# Reshaping an antibody Fv against an acyl carrier protein

Our target is an acyl carrier protein from Actinomycetes.

Target sequence: MEREEVVTALEKALTEVLDQPVHDLKGDTRLFEDLHLDSTTALETLMALEDTIGLEVDPEELDADDFETVDKFTDFVLKAKA

Starting Fv, with heavy (H:) and light (L:) chains each numbered sequentially: VH: QVQLQESGPGLVKPSETLSLTCTVSGGSISKIFDFWGWIRQPPGKGLEWIGSIFGIPSTYYNPSLKSRVTISVDTSKNQFSLKMNSMTAADTAVYYCARQKLTYIKGGKSRTVIFVDYWGQGTLVTVSS VL: QSALTQPPSVSGAPGQRVAISCTGSSANTRLGDPSHWYQQLPRTAPKLLIYGGDERPSGVPDRFSGSQSGTSASLVITGLQPEDEADYFCQSSDSKGKVMVFGTGTKVTVL

Modelled complex:
């Protein structure tokens, strides 16, 4: 799975979860600080990605570093799908 | 195993501010899908949720108490705290600190839920002159 | 603030089955969220009994079961035992999962 495909899926998930358009994410965009995610919307985003790209993660295994930026989250997704 | 212990005064005068601290042991307060909350129970009555705080500092309060409640976390001490202003006799209750688990329920309508998986022992707070 | 409605008390003899209902208001946010149940033994803190409508944590006997349908949830105790004499509270959340709402509580008496 390519990085661009992950970012596209993430934009779609965030659009649904935040109920507002999310597009043109940059790698250094901060998910909590710039997009105003919280723990609930972060978990909902993970579950939306499970539905769309088959991401299967145990939420207990995640930490704040995995959600720091779009690049870090994309790295996490690609590692989990490998 | 996670353990929670409330500390603070058992007697508060009317109009004054209650301050309680919860010390967490056997686990870290810093997990992003764990919530830390306060729940109270007036003598002989039911449970009332006061508020909760996430590891990312988003705080959620019972709307009926929101104007006089503040919940905060001190990660260096593995503690979280409750501050409640303008106490009255109606606020006399056992106060519990709690760990809440945020989890996801799959199904026809998938959704997040929050439930309490650990409770402190409770501390009685009496509001009296 | 809304509360979930429970019967004030139920009773049964040892070995019997008791059921406790938990009902939300149909005019409010949905109670379609899975309900959670807590047992409070006399003069103790509550403890988790059932979560997610029907999930039983480790250490909870299988004579405790939960179910949910629409705006109602139910806790069932089969094979009632003297140590089951306690207060039982259901709990749910609003549609965004950010506000906790407890039931009014039910005292179970073992005759």
């Amino acid at each position: 799975m390519e990085r661009e495909e992950v970012v596209t899926a993430l934009e779609k998930a965030l659009t649904e979860v935040l109920d507002q358009p999310v597009h043109d994410l940059k790698g250094d965009t901060r998910l909590f600080e710039d997009l105003h995610l919280d723990s609930t919307t972060a978990l909902e985003t993970l579950m939306a990605l499970e539905d769309t790209i088959g991401l299967e993660v145990d939420p207990e295994e995640l930490d704040a570093d995995d959600f720091e930026t779009v690049d870090k989250f994309t790295d996490f997704v690609l590692k989990a799908k490998a | 195993q996670v353990q929670l212990q409330e500390s603070g005064p058992g007697l508060v005068k009317p109009s004054e501010t209650l301050s309680l601290t919860c010390t967490v042991s056997g686990g870290s307060i810093s997990k992003i899908f764990d919530f830390w909350g306060w729940i109270r129970q007036p003598p002989g009555k039911g449970l009332e949720w006061i508020g909760s705080i996430f590891g990312i500092p988003s705080t959620y309060y019972n709307p009926s108490l929101k104007s006089r409640v503040t919940i905060s976390v001190d990660t260096s001490k593995n503690q979280f705290s409750l501050k409640m202003n303008s106490m009255t006799a109606a606020d006399t209750a056992v106060y519990y600190c709690a760990r809440q688990k945020l989890t996801y329920i799959k199904g026809g309508k998938s959704r997040t839920v929050i439930f309490v998986d650990y409770w402190g022992q409770g501390t009685l707070v009496t509001v009296s002159s | 603030q809304s509360a979930l409605t429970q019967p004030p008390s139920v009773s049964g003899a040892p070995g019997q089955r008791v059921a406790i209902s938990c009902t939300g208001s149909s005019a409010n946010t949905r109670l379609g969220d899975p309900s959670h149940w807590y047992q409070q033994l006399p003069r103790t803190a509550p403890k988790l009994l059932i979560y997610g409508g029907d999930e039983r944590p480790s250490g909870v006997p299988d004579r405790f079961s939960g179910s949910q349908s629409g705006t109602s949830a139910s806790l069932v105790i089969t094979g009632l035992q003297p140590e089951d004499e306690a207060d039982y509270f259901c709990q749910s959340s609003d549609s965004k999962g950010k506000v906790m709402v407890f039931g009014t509580g039910t005292k179970v008496t073992v005759l």

Every structure here, and every gain, loss or tie, is a computational estimate rather than a measurement.

## H:Tyr104→Asp and H:Thr112→Asp

The predicted verdict on H:Tyr104→Asp with H:Thr112→Asp is greatly reduced binding. In our starting design, the current lead, these CDR-H3 residues rest against the target's Met47 and Leu43, respectively. (Target residues carry no prefix.) The variant cannot be placed reliably on the target. We can only infer that carboxylates suit neither this greasy patch nor the acidic surface around it.

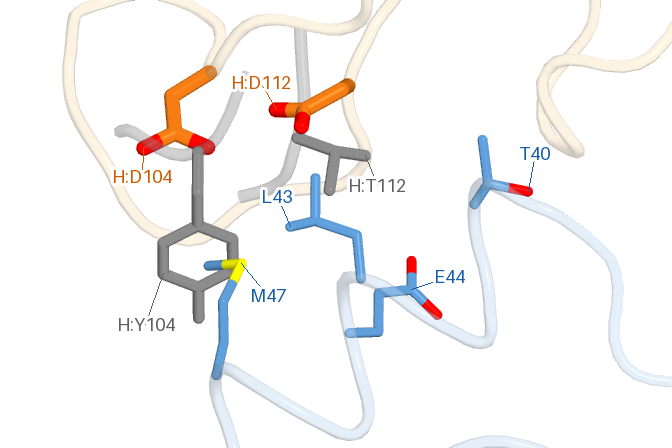
H:Tyr104→Asp and H:Thr112→Asp near Leu43 and Met47, with old side chains gray, new ones orange and target residues blue. The close-ups each come from a single predicted structure, whose polar contacts are dashed; only those that persist from model to model count as bonds in the text.

## H:Phe33→Tyr, H:Thr103→Ala and H:Thr112→Leu

What this variant does to predicted binding, relative to the current lead, is reduce it sharply. H:Phe33, in CDR-H1, nestles among Ser39, Leu43, Leu46, Pro59 and Leu62, while H:Thr103 in CDR-H3 only grazes Leu43, the partner of H:Thr112. Again we get no trustworthy complex. Burying a tyrosine hydroxyl in that mostly nonpolar pocket could be costly, but we cannot separate the three replacements.

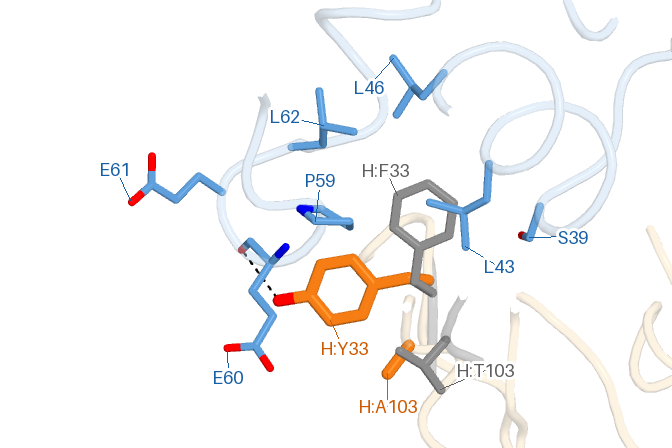
H:Phe33→Tyr and H:Thr103→Ala with Leu43, Leu46, Pro59 and Leu62.

## H:Phe54→Met and H:Tyr104→Lys

This variant is expected to bind about as well as the current lead. Methionine at H:54, in CDR-H2, takes over the contact with Ser39, and lysine at H:104 still lies against Met47, presumably through its hydrocarbon stem. H:Lys106 loses its salt bridge to Glu50. Neither ring seems essential, but we have no reason to switch leads.

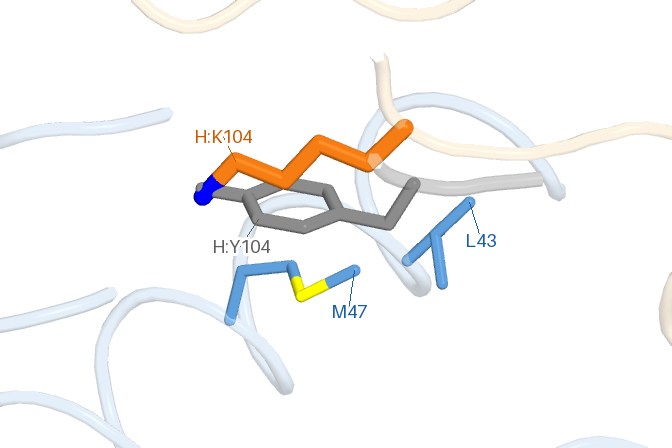
H:Tyr104→Lys beside Leu43 and Met47.

## H:Phe33→Met, H:Tyr104→Lys and H:Thr112→Asn

This variant probably binds far worse, according to the prediction, and it has no dependable bound arrangement. We have just seen lysine tolerated at H:104, so suspicion falls on the other two replacements. Flexible methionine may fill the H:33 pocket less well than a flat ring, and asparagine is a more polar neighbor for Leu43.

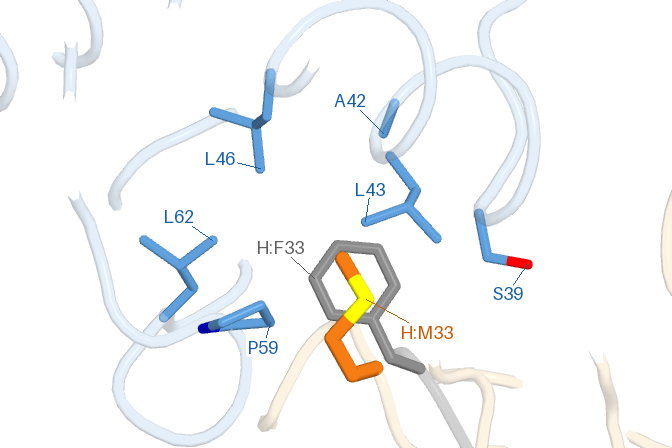
H:Phe33→Met among Ala42, Leu43, Leu46, Pro59 and Leu62.

## H:Ser30→Thr and H:Lys31→Arg

The computed verdict on H:Ser30→Thr with H:Lys31→Arg is improved binding. Neither original CDR-H1 residue has a lasting hold on the target, and the new threonine has none either. Arginine, however, hydrogen-bonds to the backbone of Glu60, and nearby H:Phe33 picks up Phe67. The long reach and hydrogen-bond donors of arginine offer a plausible explanation. We carry both replacements forward as the current lead.

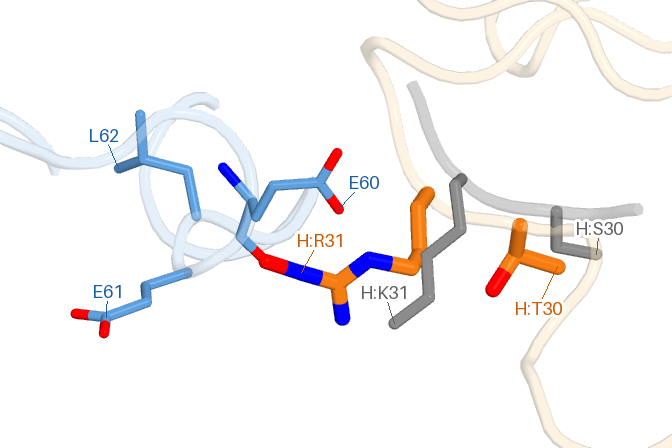
H:Ser30→Thr and H:Lys31→Arg near Glu60, Glu61 and Leu62.

## H:Leu102→Phe and H:Lys106→Tyr

What this CDR-H3 pair does to modelled binding is weaken it severely. H:Leu102 sits against Ser39 and Leu43, whereas phenylalanine keeps only Leu43. At H:106, uncharged tyrosine gives up the salt bridge to Glu50 and finds no replacement partner. Both losses may contribute, and we keep the current lead.

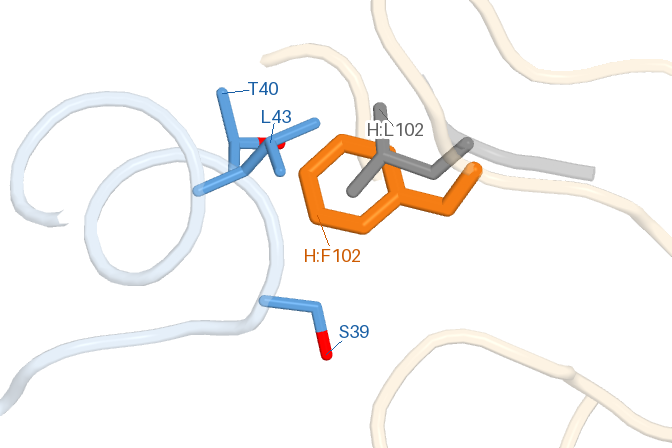
H:Leu102→Phe beside Ser39, Thr40 and Leu43.

## H:Ile56→Val and H:Leu102→Phe

This variant should bind less tightly than the current lead, by our prediction. Shortening H:Ile56 in CDR-H2 takes it out of reach of the target's Phe32. This time phenylalanine at H:102 touches Ser39, Thr40 and Leu43, so touching more of the target is no guarantee of a gain. The ring may fit awkwardly, or the loss at H:56 may outweigh it.

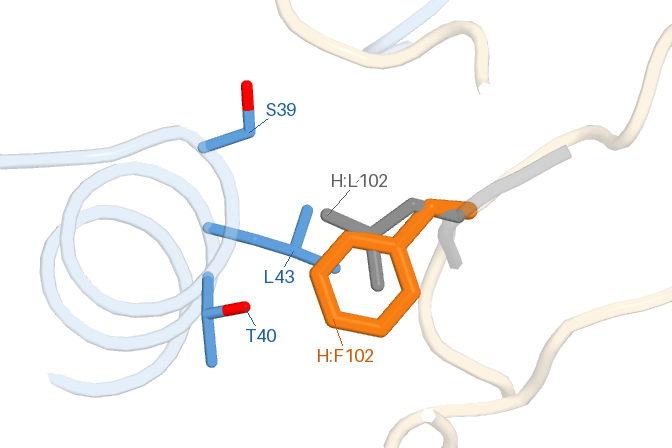
H:Leu102→Phe with Ser39, Thr40 and Leu43.

## H:Ile32→Leu, H:Phe54→Trp and H:Lys106→Arg

This variant probably binds about equally well, the model suggests. In CDR-H1, H:Ile32 makes a backbone hydrogen bond to Ser39 and touches Asp63, Ala64 and Phe67. Leucine keeps Ala64 and Phe67, meets Phe32 and Leu62, and bonds backbone to backbone with Leu62 instead. Tryptophan extends from Ser39 to Phe32 and Asp38, and arginine pairs with Asp51 as well as Glu50.

But H:Phe33 loses Ser39 and Phe67, and H:Tyr104 loses a hydrogen bond that it makes to Glu50 in the current lead. Gains and losses may cancel, and the lead stands.

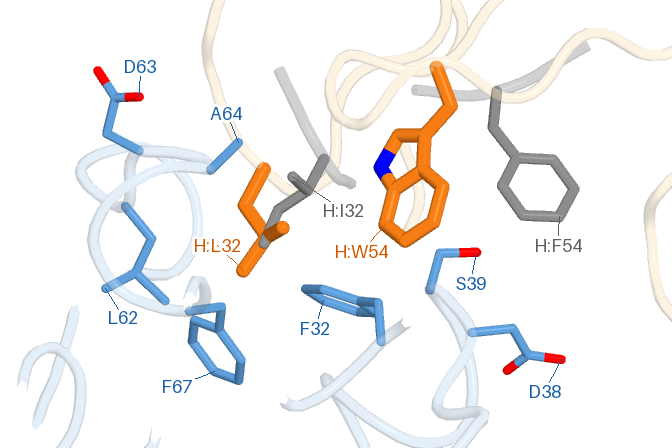
H:Ile32→Leu and H:Phe54→Trp with the target's Phe32, Asp38, Ser39, Leu62 and Phe67.

## H:Leu102→Ile and H:Ser110→Gly

The predicted verdict on H:Leu102→Ile with H:Ser110→Gly is reduced binding. Isoleucine branches closer to the backbone, and it touches Ser39 and Thr40 while losing Leu43. Glycine removes a glancing contact with Met47 and may loosen CDR-H3, where the bond from H:Tyr104 to Glu50 also goes. Shape may matter at H:102 as much as hydrophobicity.

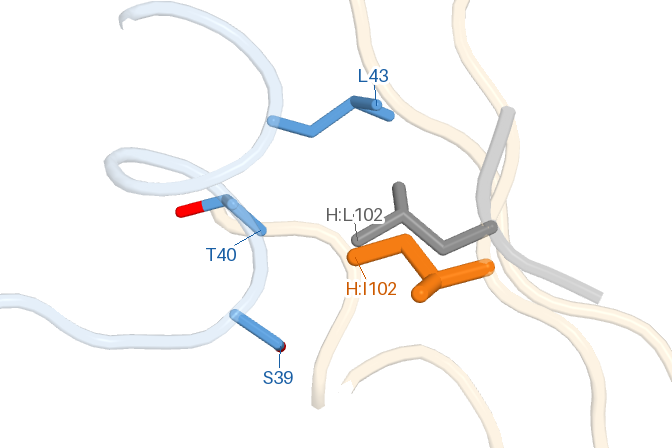
H:Leu102→Ile beside Ser39, Thr40 and Leu43.

## H:Phe33→Pro and H:Thr112→Pro

What these prolines do to computed binding is cut it drastically, with no reliable complex to inspect. In the current lead, H:Phe33 fills a pocket that includes Ala42, Leu43, Leu46 and Phe67, and H:Thr112 leans on Leu43. Proline has little reach and removes a backbone hydrogen-bond donor, so we may be both emptying the pocket and distorting the loops.

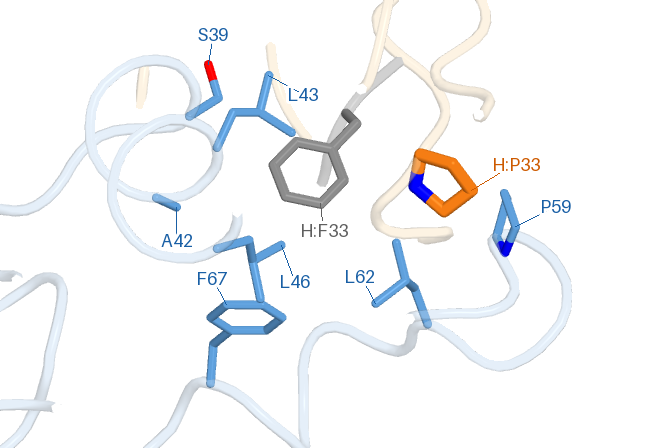
H:Phe33→Pro among Ala42, Leu43, Leu46, Pro59 and Phe67.

## H:Tyr60→Phe and H:Leu102→Asn

This variant is predicted to bind less tightly than the current lead. H:Tyr60 in CDR-H2 bonds to Asp38 in the starting design, but has no stable partner in the current lead, and neither does phenylalanine. Asparagine at H:102 hydrogen-bonds to Ser39 and Thr40 but abandons Leu43. Those bonds compete with water, and apparently do not repay the lost packing.

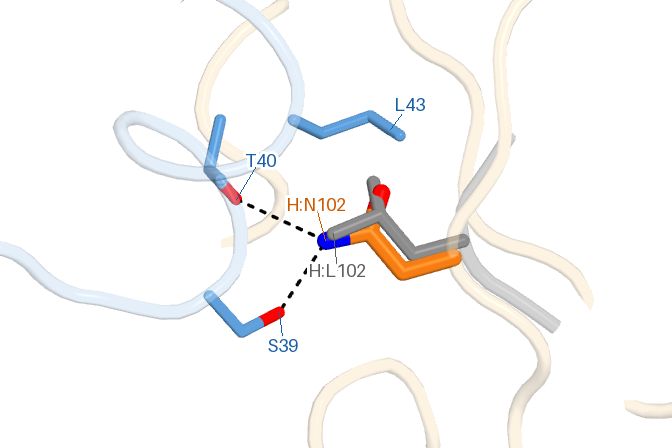
H:Leu102→Asn with Ser39, Thr40 and Leu43.

## H:Ile32→Leu, H:Thr103→Lys and H:Lys106→Arg

This variant probably binds about the same, in the model's estimate. Leucine again trades the Ser39 hydrogen bond for one to Leu62, arginine again reaches Glu50 and Asp51, and lysine at H:103 merely brushes Leu43, as threonine does. H:Thr30 gains bonds to Asp63 and Ala64, and L:Ser95 gains one to Thr40. Against that, the same losses recur at H:Phe33 and H:Tyr104, and we keep the current lead.

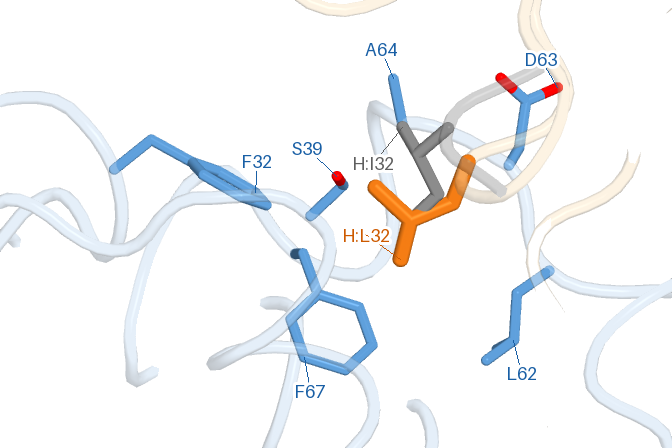
H:Ile32→Leu among the target's Phe32, Leu62, Ala64 and Phe67.

## H:Arg31→Thr and H:Arg99→Glu

The modelled verdict on H:Arg31→Thr with H:Arg99→Glu is reduced binding. Short threonine loses the bond to the Glu60 backbone. H:Arg99 in CDR-H3 only skims Glu60, and glutamate makes no lasting contact. H:Lys101 also stops packing against Glu60, and H:Tyr104 lets go of Glu50, although H:Thr112 gains Thr40 and Glu44. Stripping positive charge from opposite an acidic stretch is a likely cause.

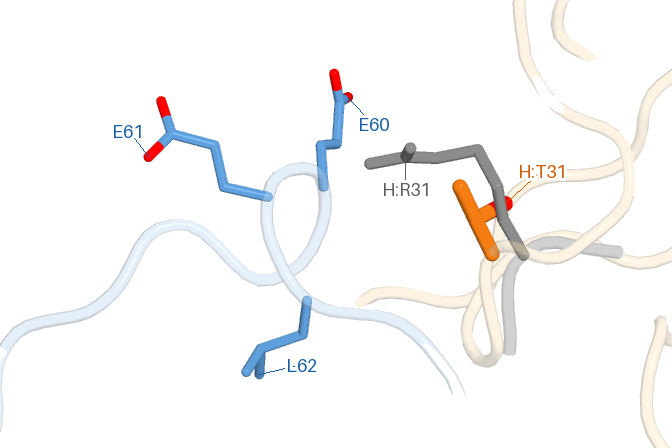
H:Arg31→Thr near Glu60, Glu61 and Leu62.

## H:Asp34→Phe, H:Lys106→Arg and L:Thr29→Ser

What this variant does to predicted binding is improve it greatly. H:Asp34 in CDR-H1 has no regular partner, whereas phenylalanine lies against Glu60. Arginine at H:106 rests on Met47 and pairs with Glu50 and Asp51. L:29, in CDR-L1, stays clear of the target either way. H:Arg31 now forms salt bridges to Glu61 and Asp63, and H:Thr30 bonds to Asp63, while H:Phe33 loses Leu62 and H:Tyr104 loses its Glu50 bond.

Arginine at H:106 has already appeared in two neutral variants, so it is tempting to credit H:34, where we remove a negative charge near Glu60. Nothing isolates that effect, though. All three replacements enter the current lead.

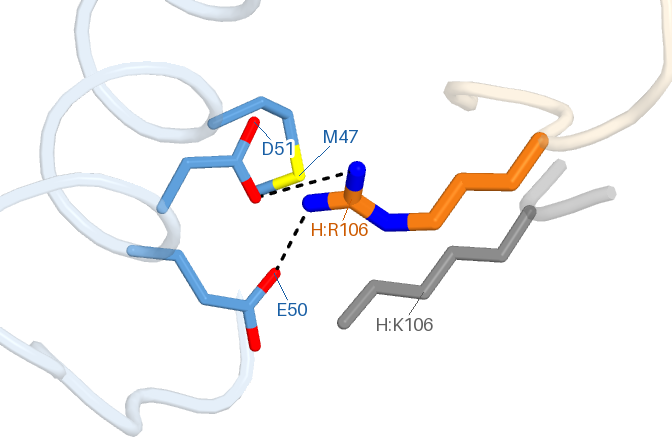
H:Lys106→Arg with Met47, Glu50 and Asp51.

## H:Phe33→Tyr and H:Thr112→Leu

This variant is expected to bind far less tightly than the current lead. Tyrosine keeps Leu43, Leu46 and Pro59 and gains Leu62, but loses Ala42 and Phe67. Leucine at H:112 keeps Glu44 and swaps Thr40 for Leu43. H:Arg31 loses Glu61 and H:Lys101 its packing on Glu60, though H:Arg99 gains a salt bridge there. This pair has now fared badly twice, perhaps because the added bulk shifts how the loops seat.

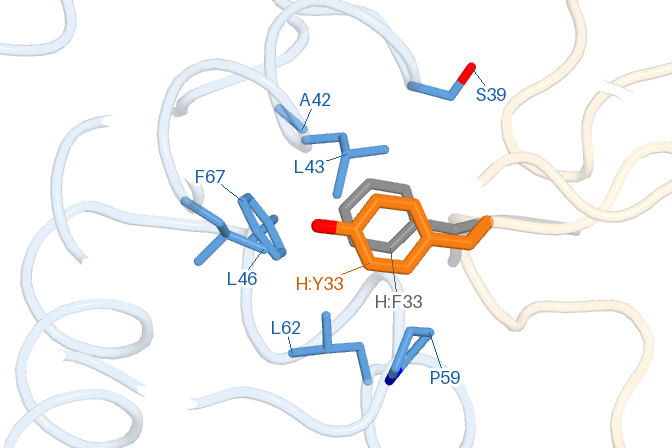
H:Phe33→Tyr among Ala42, Leu43, Leu46, Leu62 and Phe67.

## H:Phe54→Trp and H:Gly55→Asn

This CDR-H2 variant probably binds better, the prediction says. Phenylalanine touches only Ser39, while the broader tryptophan also covers the target's Phe32 and Asp38. Neither glycine nor asparagine engages the target from H:55. We saw the same tryptophan contacts in a neutral variant, but here they come without losses elsewhere, which may explain the difference. Both replacements join the current lead.

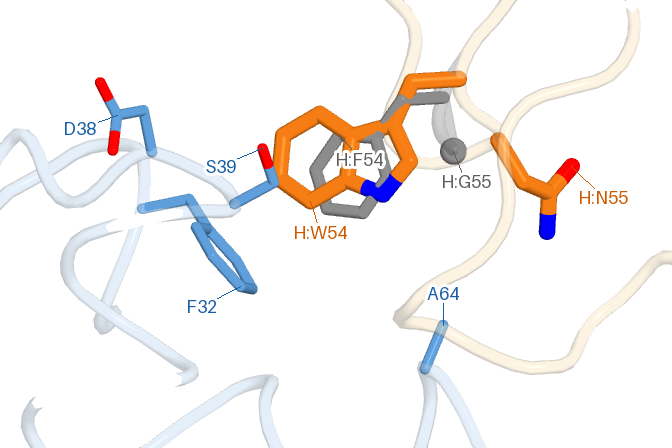
H:Phe54→Trp and H:Gly55→Asn near the target's Phe32, Asp38, Ser39 and Ala64.

## H:Phe33→Val and H:Arg106→His

The computed verdict on H:Phe33→Val with H:Arg106→His is greatly reduced binding. Little valine touches only Pro59 and Glu60, vacating Ala42, Leu43, Leu46 and Phe67. Histidine, shorter and mostly uncharged, loses the salt bridges to Glu50 and Asp51 and a hydrogen bond to the Met47 backbone. H:Ile32 also slips off the target's Phe32. A new bond from L:Lys98 to Thr40 seems little compensation.

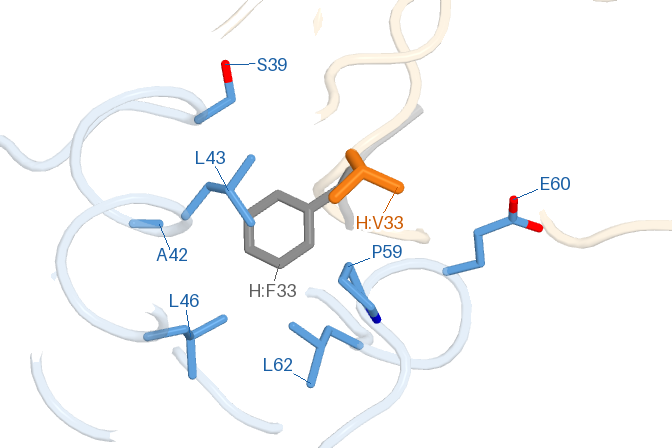
H:Phe33→Val with Ala42, Leu43, Leu46, Pro59 and Glu60.

## What this target wants

Our best design carries H:Ser30→Thr, H:Lys31→Arg, H:Asp34→Phe, H:Phe54→Trp, H:Gly55→Asn, H:Lys106→Arg and L:Thr29→Ser. It is predicted to bind far better than the starting Fv, through a confidently modelled interface made by the heavy chain.

Its sequence: VH: QVQLQESGPGLVKPSETLSLTCTVSGGSITRIFFFWGWIRQPPGKGLEWIGSIWNIPSTYYNPSLKSRVTISVDTSKNQFSLKMNSMTAADTAVYYCARQKLTYIRGGKSRTVIFVDYWGQGTLVTVSS VL: QSALTQPPSVSGAPGQRVAISCTGSSANSRLGDPSHWYQQLPRTAPKLLIYGGDERPSGVPDRFSGSQSGTSASLVITGLQPEDEADYFCQSSDSKGKVMVFGTGTKVTVL

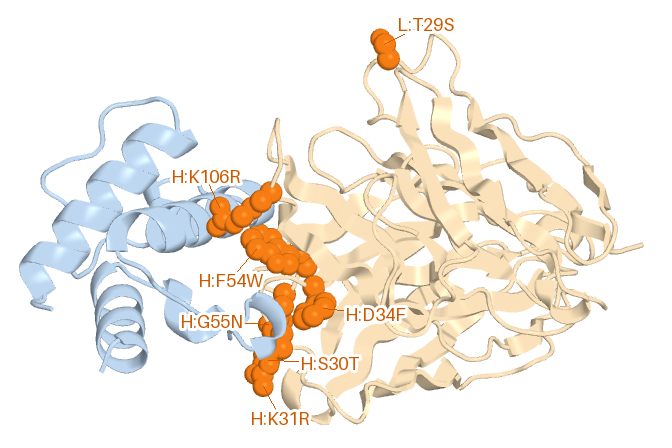
The whole complex, with the target pale blue, the binder pale orange and side chains that differ from the start as orange spheres.

The predictions favor a well-fitted hydrophobic center. That means phenylalanine at H:33 among Ala42, Leu43, Leu46, Pro59 and Phe67, and leucine at H:102 against Ser39 and Leu43. Beside them, H:Ile32, H:Trp54 and H:Ile56 gather around the target's Phe32, and H:Tyr104 covers Met47, where lysine is also tolerated.

Around that center, they favor long, positive side chains facing the target's acids: H:Arg31 at Glu61 and Asp63, H:Lys101 at Glu60, and H:Arg106 at Glu50 and Asp51. They also favor phenylalanine over aspartate at H:34, beside Glu60.

They argue against adding negative charge to CDR-H3, putting tyrosine or histidine at H:106, and replacing H:Phe33, H:Leu102 or the small H:Thr112. Every variant that does so is predicted to bind worse, although each combines several replacements, so the blame at any one position remains an inference.